The target is molybdopterin-guanine dinucleotide biosynthesis protein B from Bacillaceae.

Target sequence: MAVVKPVILQIVGYQNSGKTTFTAKLIERLTNLGIKTTAIKHHGHGGKPDVPEGKDSSRYVMSGAAAAIVEGGGRLVLQAEHEKFSLEDQIQLLAFFHPDVILIEGHKSANYPKLVMVKEMADTILLNKLDNLEAVLYWQEDIKRYIETNMNIPCFSIDDESVVNFIVQLCTK

Starting minibinder sequence: SMIEVLRAALGRIAEVLEGHPKPVVLTDDPDRGLFTLEVRVPPESEPALSQTARELQEIIDEAARQ

Computed backbone of the complex, before any changes:
Amino acid sequence: MAVVKPVILQIVGYQNSGKTTFTAKLIERLTNLGIKTTAIKHHGHGGKPDVPEGKDSSRYVMSGAAAAIVEGGGRLVLQAEHEKFSLEDQIQLLAFFHPDVILIEGHKSANYPKLVMVKEMADTILLNKLDNLEAVLYWQEDIKRYIETNMNIPCFSIDDESVVNFIVQLCTK
Amino acid sequence: SMIEVLRAALGRIAEVLEGHPKPVVLTDDPDRGLFTLEVRVPPESEPALSQTARELQEIIDEAARQ
């Protein structure tokens, strides 16, 4: 049976579980394999992290424009008002790129297939709250043993490169 | 219907990216009330991206006047 594209895959975990770093690594690895990769990343903290250079479009949207585009040097940035776009709207926007995969960082309340990152044993409670788990990425061996004892899902060390092969098979069956 | 204009704009950008396996990343920033979409192309596609960006900004501006 052919895989329905795009494959949608969430990468979830508690704060500081490494999901941002892993998502970036995964985007790079899948792209290098020729897999058309798109992502929805969540920047949900109140702090002001580094604003990428050339983000003049945010100034226009904040001053009342509904959307703005800035382009230069082979890079295009589009900004638009967030509250008018649901997660499903964002997925539909990305679908125009005909991706093989849409990676979604976070959005724990959504019900797409998930990779769950678990940094500490106490975080394993998340595994009981979520549906549609495809795999767990763990930081410590005691977590691996817990998963093997209590669940029947694949698990990978955060440093184990074979997780990329596992994800490729989800995207290409 | 600004969302429909943006959907059409992304369709045009996607045509420029045909055969270019560069990632397209959408960043959701609810604290600022914005989302950001970033597209990168190789050097041979830069003129097409620049042309597309100008056309899309004109379309966005026209839709905003309505």

All structures and binding changes described here come from a model's predictions for each variant, and none was measured.

## Variant 1: T36V

The mutation T36V, in the binder's second strand, ranked about level with the starting design. Threonine had both rested against the target's Q79 and hydrogen-bonded to it. Valine, which is similar in shape but has no hydroxyl, kept the contact and gave up the bond. That hydrogen bond apparently contributed little, and the starting design remained the current lead.

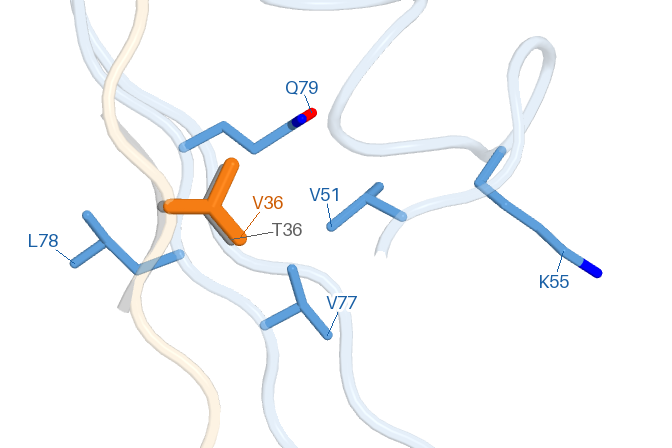
The binder's T36V is shown near target V77, L78 and Q79, with the old side chain in gray, the new one in orange and target residues in blue. The close-ups each come from a single predicted structure, whose polar contacts are dashed; the text follows the consensus of the predictions, so the two can differ.

## Variant 2: V25A

In the binder's first strand, V25A left predicted affinity essentially unchanged and was not kept. Valine had leaned on the target's K41, whereas the shorter alanine only grazed target A39. The neighboring binder residue P23 also lost touch with target T31. Neither lost contact seems to have mattered much.

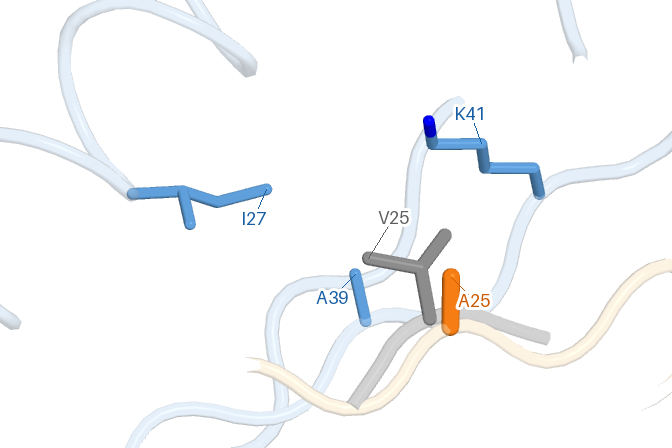
V25A is drawn with the target's I27, A39 and K41.

## Variant 3: F35R

F35R, in the binder's second strand, underperformed the current lead in silico and was dropped. The phenylalanine ring had sat among the target's A80, F85 and L93. Arginine preserved the backbone hydrogen bond to A80, but its side chain lay against F85 alone. A charged group is costly to withdraw from water, so these nonpolar neighbors probably suited it poorly.

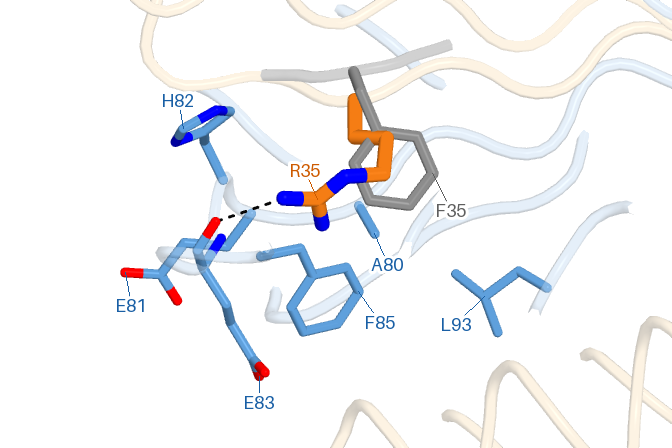
F35R appears among target residues including A80, H82, F85 and L93.

## Variant 4: D31R

Reversing a charge with D31R, in the loop between the binder's strands, made no appreciable difference to the ranking. Aspartate had only brushed the target's G44 and H45, and arginine made similarly faint contact with G44. Elsewhere, binder R7 lost its contact with target L93. With so little engagement at position 31, the sign of the charge appeared unimportant, and D31 stayed.

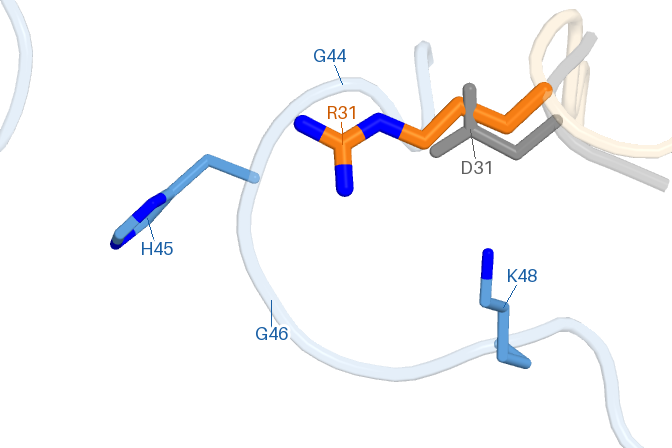
D31R is shown beside the target's G44, H45, G46 and K48.

## Variant 5: F35L

F35L, another mutation at position 35 of the binder's second strand, was predicted to stabilize the complex. Leucine retained the backbone hydrogen bond to target A80 and the contact with F85, while trading side-chain contacts with A80 and L93 for one with Q90.

Unlike arginine, leucine kept the position nonpolar, and its smaller, branched shape may have fitted more comfortably than a flat ring. The improvement came without a wider set of contacts, which points to quality of fit. This variant became the current lead.

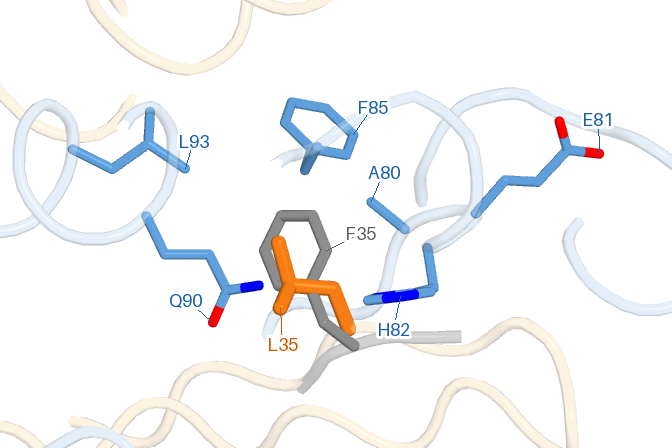
F35L is seen with target residues including A80, F85, Q90 and L93.

## Variant 6: I3K

With I3K, near the start of the binder's first helix, the design ranked alongside the current lead. Isoleucine had touched the target's F85. Lysine did the same and also reached target D89, forming a salt bridge. Its long hydrocarbon stem can stand in for a nonpolar side chain, while an ion pair near solvent often gains little over the water it displaces. That may explain the even result, and the mutation was not retained.

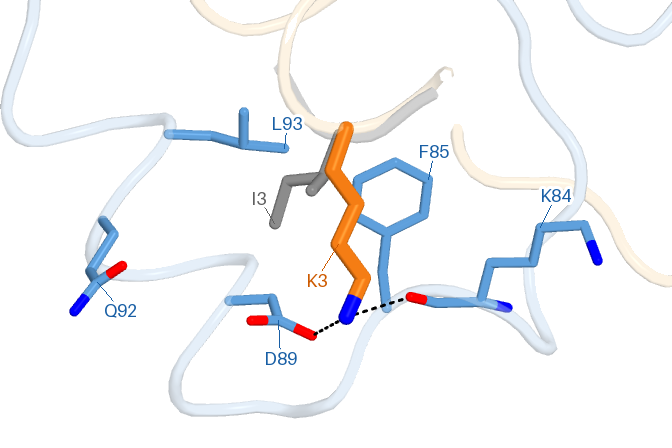
I3K is pictured near the target's F85, D89, Q92 and L93.

## Variant 7: R7F

R7F, a turn farther along the binder's first helix, was expected to neither enhance nor reduce affinity. Arginine had lain against the target's F96, and phenylalanine spread across Q92, L93 and F96 of the same target helix. Binder L37 also gained contact with target F97. The broader footprint brought no net benefit, so the current lead kept R7.

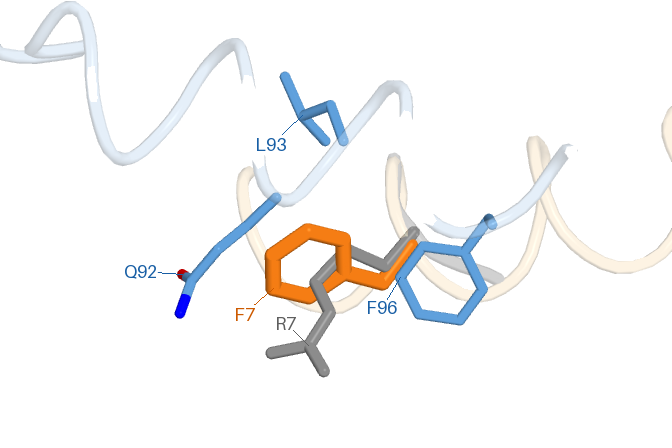
R7F is shown with target Q92, L93 and F96.

## Variant 8: L10I

The mutation L10I, in the binder's first helix, outperformed the current lead by a wide margin in silico. Both isomers touched the same hydrophobic patch, made of the target's L93, F96 and F97. Around them, binder I3 gained contact with target L93, binder A14 with target F96, and binder V24 with target T38. Meanwhile, the binder's L17, E46 and L49 lost contacts with the target's F97, G74 and E71, respectively.

Isoleucine branches closer to the backbone than leucine and may have seated the helix differently, although the contacts do not fully explain so large a gain. The current lead now carried F35L and L10I.

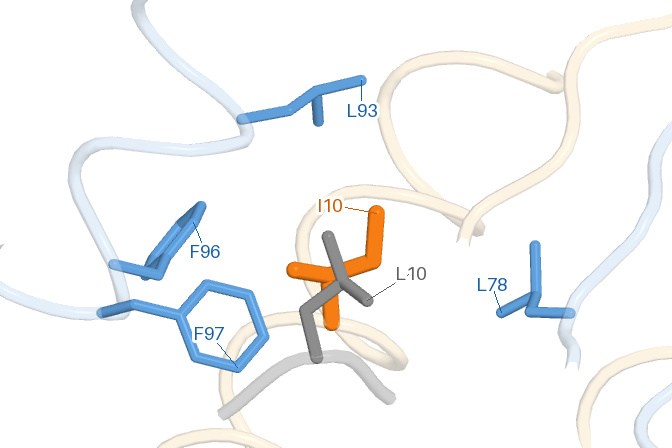
L10I is drawn among the target's L78, L93, F96 and F97.

## Variant 9: V39Y

V39Y, toward the end of the binder's second strand, was predicted to destabilize the complex severely and was discarded. Tyrosine maintained the backbone hydrogen bond with target L76 but lost valine's contact with F97. Among several surrounding shifts, binder I13 parted from target L76 and binder L26 from target L93. New contacts elsewhere did not compensate. The likeliest reading is that a bulky ring with a polar tip could not fit where the compact valine had been.

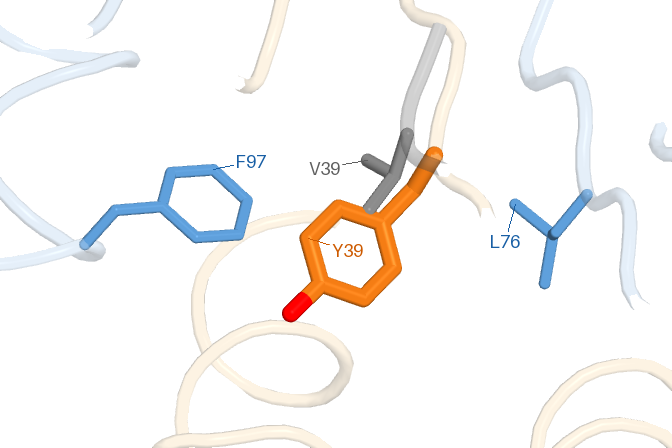
V39Y appears next to target L76 and F97.

## Variant 10: D28H

D28H, in the binder's first strand, performed much like the current lead in silico. Both residues made backbone hydrogen bonds to the target's K41 and H43, as well as a hydrogen bond to Q90. Histidine lost aspartate's bond to target H82 and gained contact with F85. The strand pairing survived and the side-chain changes may have offset each other. D28 was retained.

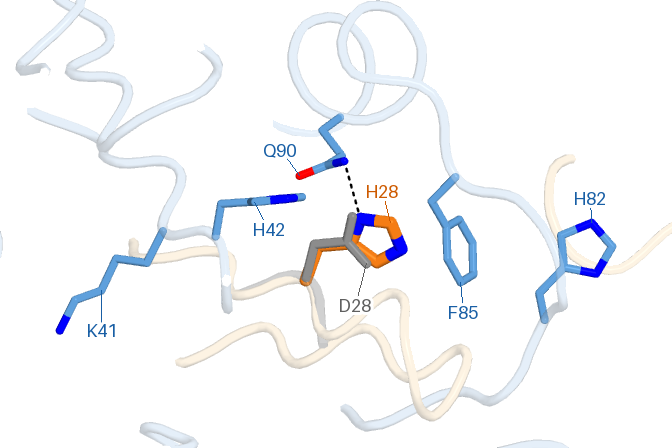
D28H is shown with the target's K41, H42, H82, F85 and Q90.

## Variant 11: S50A

In the binder's second helix, S50A had no clear effect on predicted binding and was not carried forward. Serine had hydrogen-bonded to target E71 in the starting design, but in the current lead it only skimmed that residue, as did alanine. Removing a hydroxyl that was hardly engaged presumably cost little. A new salt bridge between binder R7 and target D89 came with no overall gain.

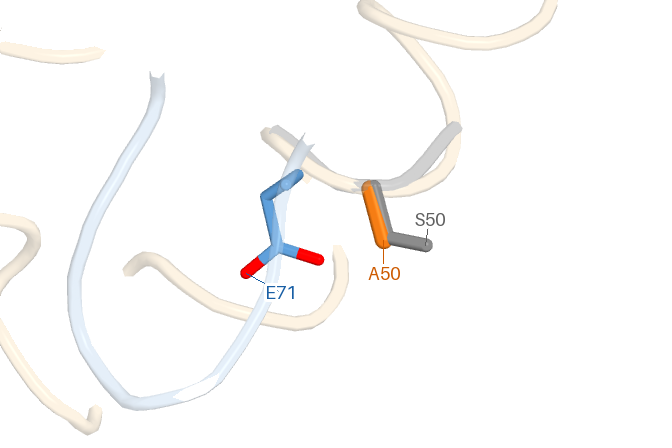
S50A is pictured beside target E71.

## Variant 12: L37G

L37G, in the middle of the binder's second strand, ranked far worse than the current lead and was set aside. Leucine had nestled against the target's L78 and F97. Glycine kept the backbone hydrogen bond to L78 but had no side chain to make those contacts. The mutation probably left a gap in the hydrophobic interface, and glycine's flexibility may also have loosened the strand.

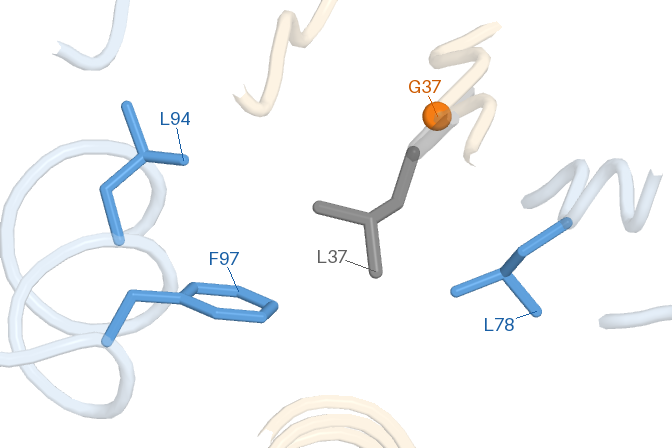
L37G is seen with the target's L78, L94 and F97.

## Variant 13: L35A

The variant carrying L35A in the second strand was expected to be a much weaker binder. In the current lead, leucine reached the target's H82, F85 and Q90. Of these, alanine touched only F85, although the backbone bond to target A80 persisted.

Taken together, the mutations at this position suggest a site that selects for both size and chemistry: alanine seemed too small, arginine too polar, and phenylalanine less well shaped than leucine. L35 stayed in place.

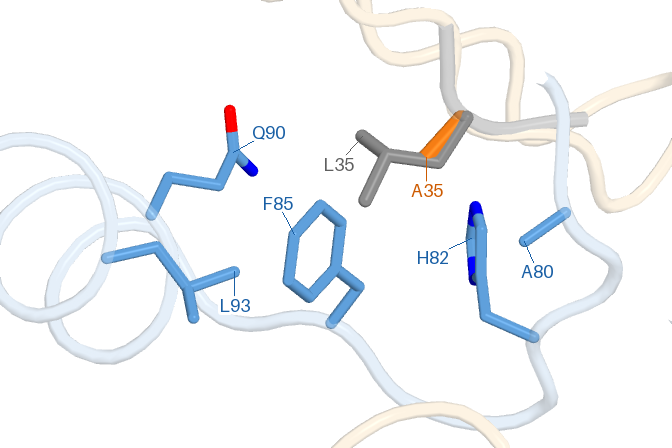
L35A is drawn with target A80, H82, F85, Q90 and L93.

## Variant 14: L56G

L56G, in the binder's second helix, was expected to enhance affinity. Leucine had rested on the target's I69, which glycine scarcely reached. Elsewhere, the binder's K22, E46 and L49 gained contacts with the target's F97, G74 and E71, respectively. Binder I13 lost contact with target L76, and binder E38 and V41 no longer lay closely against target R75.

Glycine usually weakens a helix, and the local contacts do not explain this result. Removing the side chain may have let the binder settle differently as a whole. L56G joined F35L and L10I in the current lead.

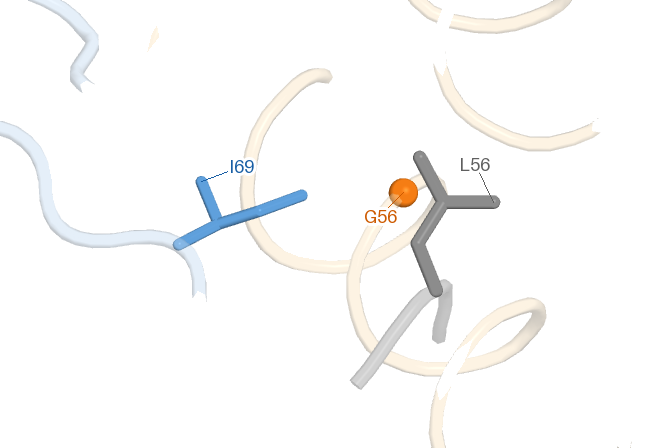
L56G is shown next to the target's I69.

## Variant 15: V24N

V24N, at the start of the binder's first strand, underperformed heavily in silico and was rejected. Valine had made backbone hydrogen bonds to the target's T37 and A39 while its side chain met T38, L94 and F97. Asparagine kept only the bond to A39 and the contact with F97, and binder K22 also lost touch with target F97. A polar amide was probably a poor match for this largely nonpolar spot, and asparagine's lower preference for strands may have helped fray the pairing.

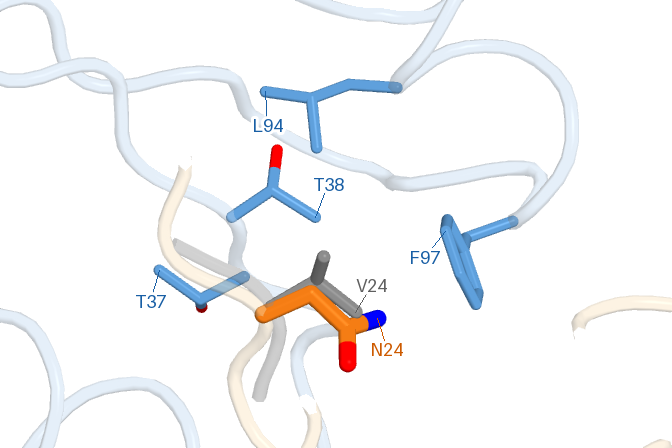
V24N appears with target T37, T38, L94 and F97.

## Variant 16: L37V

Shortening a side chain in the binder's second strand with L37V left the ranking about where it was, and the current lead kept leucine. Valine held the backbone hydrogen bond to target L78 but no longer reached F97.

Glycine had also lost F97 and had fared far worse, albeit in an earlier lead, so that contact alone is unlikely to explain its penalty. Valine still supplies nonpolar bulk and strongly favors a strand conformation, and either property could account for the difference.

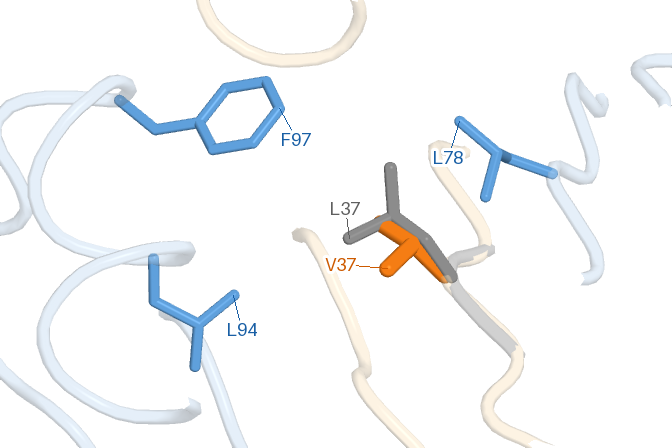
L37V is pictured near the target's L78, L94 and F97.

## Variant 17: R7L

R7L, in the binder's first helix, was expected to reduce affinity sharply and was not adopted. Arginine had contacted target F96, while leucine touched Q92, L93 and F96. Among other shifts, the binder's L6, K22 and T27 lost contacts with the target's A80, F97 and K41, respectively.

Phenylalanine had reached the same target residues as leucine without penalty in an earlier lead, so loss of the positive charge is not a sufficient explanation. Side-chain shape or the intervening mutations may have mattered, but the contacts leave the cause unclear.

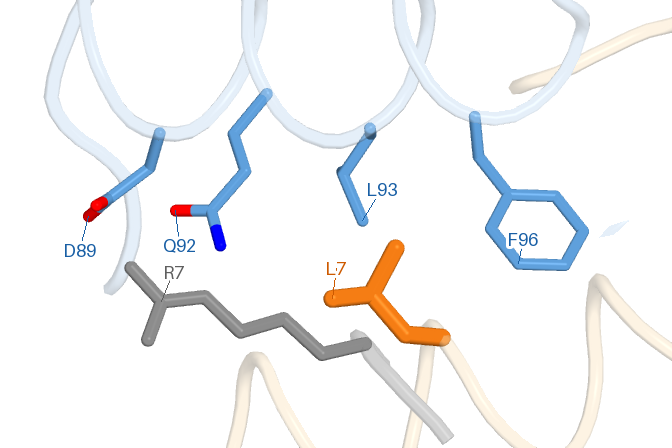
R7L is shown alongside target D89, Q92, L93 and F96.

## Variant 18: I3L

The mutation I3L, early in the binder's first helix, ranked on a par with the current lead and was left out. Leucine met the target's F85, D89 and L93, just as isoleucine had. Since lysine had also been tolerated here, the position seems to accept varied side chains that can lay some hydrocarbon against F85.

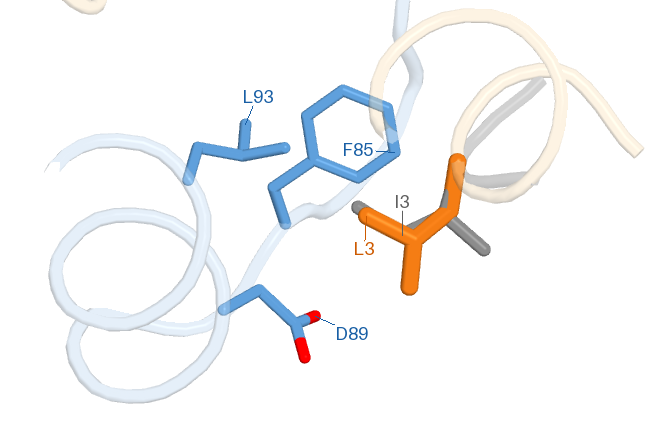
I3L is drawn with the target's F85, D89 and L93.

## Variant 19: I13E

I13E, later in the binder's first helix, ranked far below the current lead and was not kept. Isoleucine had touched the target's F97, whereas glutamate lay against L76 instead. The binder's K22 and T27 also lost their respective contacts with target F97 and K41. Glutamate gained no salt bridge or hydrogen bond to the target, so the penalty probably reflected an uncompensated charge in nonpolar surroundings.

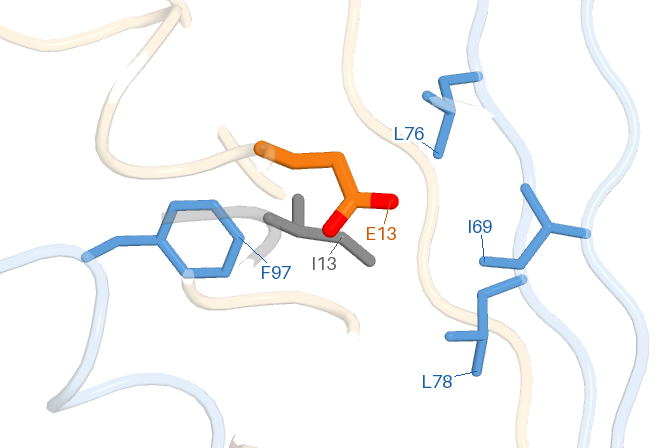
I13E is seen among target I69, L76, L78 and F97.

## The final design

The best design overall combined L10I, F35L and L56G, and it was expected to be a much stronger binder than the starting design. Its interface was predicted with confidence.

Final sequence: SMIEVLRAAIGRIAEVLEGHPKPVVLTDDPDRGLLTLEVRVPPESEPALSQTAREGQEIIDEAARQ

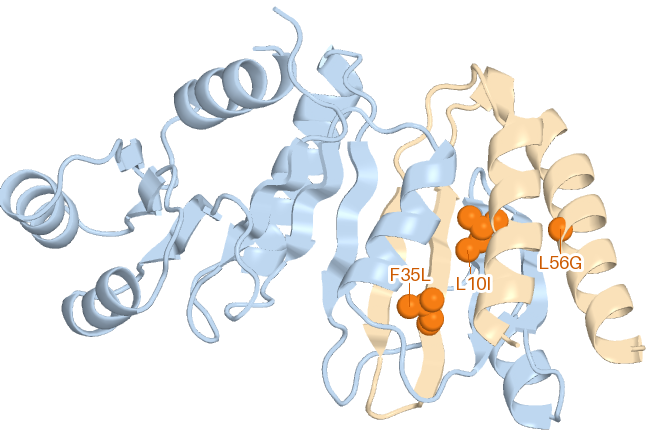
The whole final complex is shown with the target in pale blue, the binder in pale orange and the side chains that differ from the start as orange spheres.

## What this target wants from a binder

The predictions favored a binder that paired its strands with the target's and covered the adjoining hydrophobic surface. Binder V24, L26 and D28 made backbone hydrogen bonds along the target from T37 to H43, while binder G33, L35, L37, V39 and V41 did so from H82 back to G74. The binder's first helix covered the target's F85, L93, F96 and F97, and its second lay along target I69, E71 and L76.

Within that frame, the predictions preferred medium-sized nonpolar side chains. Around target F97, these were isoleucine at binder positions 10 and 13, valine at 24 and 39, and either leucine or valine at 37. Beside target F85 and Q90, leucine was the best residue tried at binder position 35. At position 7, facing target F96, arginine served and phenylalanine was tolerated. Glycine ranked above leucine at position 56, although without a clear reason that would carry over to other helices.

The changes to avoid, according to the predictions, were charged or polar residues at binder positions 13, 24 and 35, a bulky ring at 39, very small residues at 35 and 37, and leucine at 7. The mutations tried at positions 3, 25, 28, 31, 36 and 50 made little difference. An extra salt bridge or a broader set of contacts did not by itself improve predicted binding, which appeared to depend more on how well the nonpolar side chains fitted.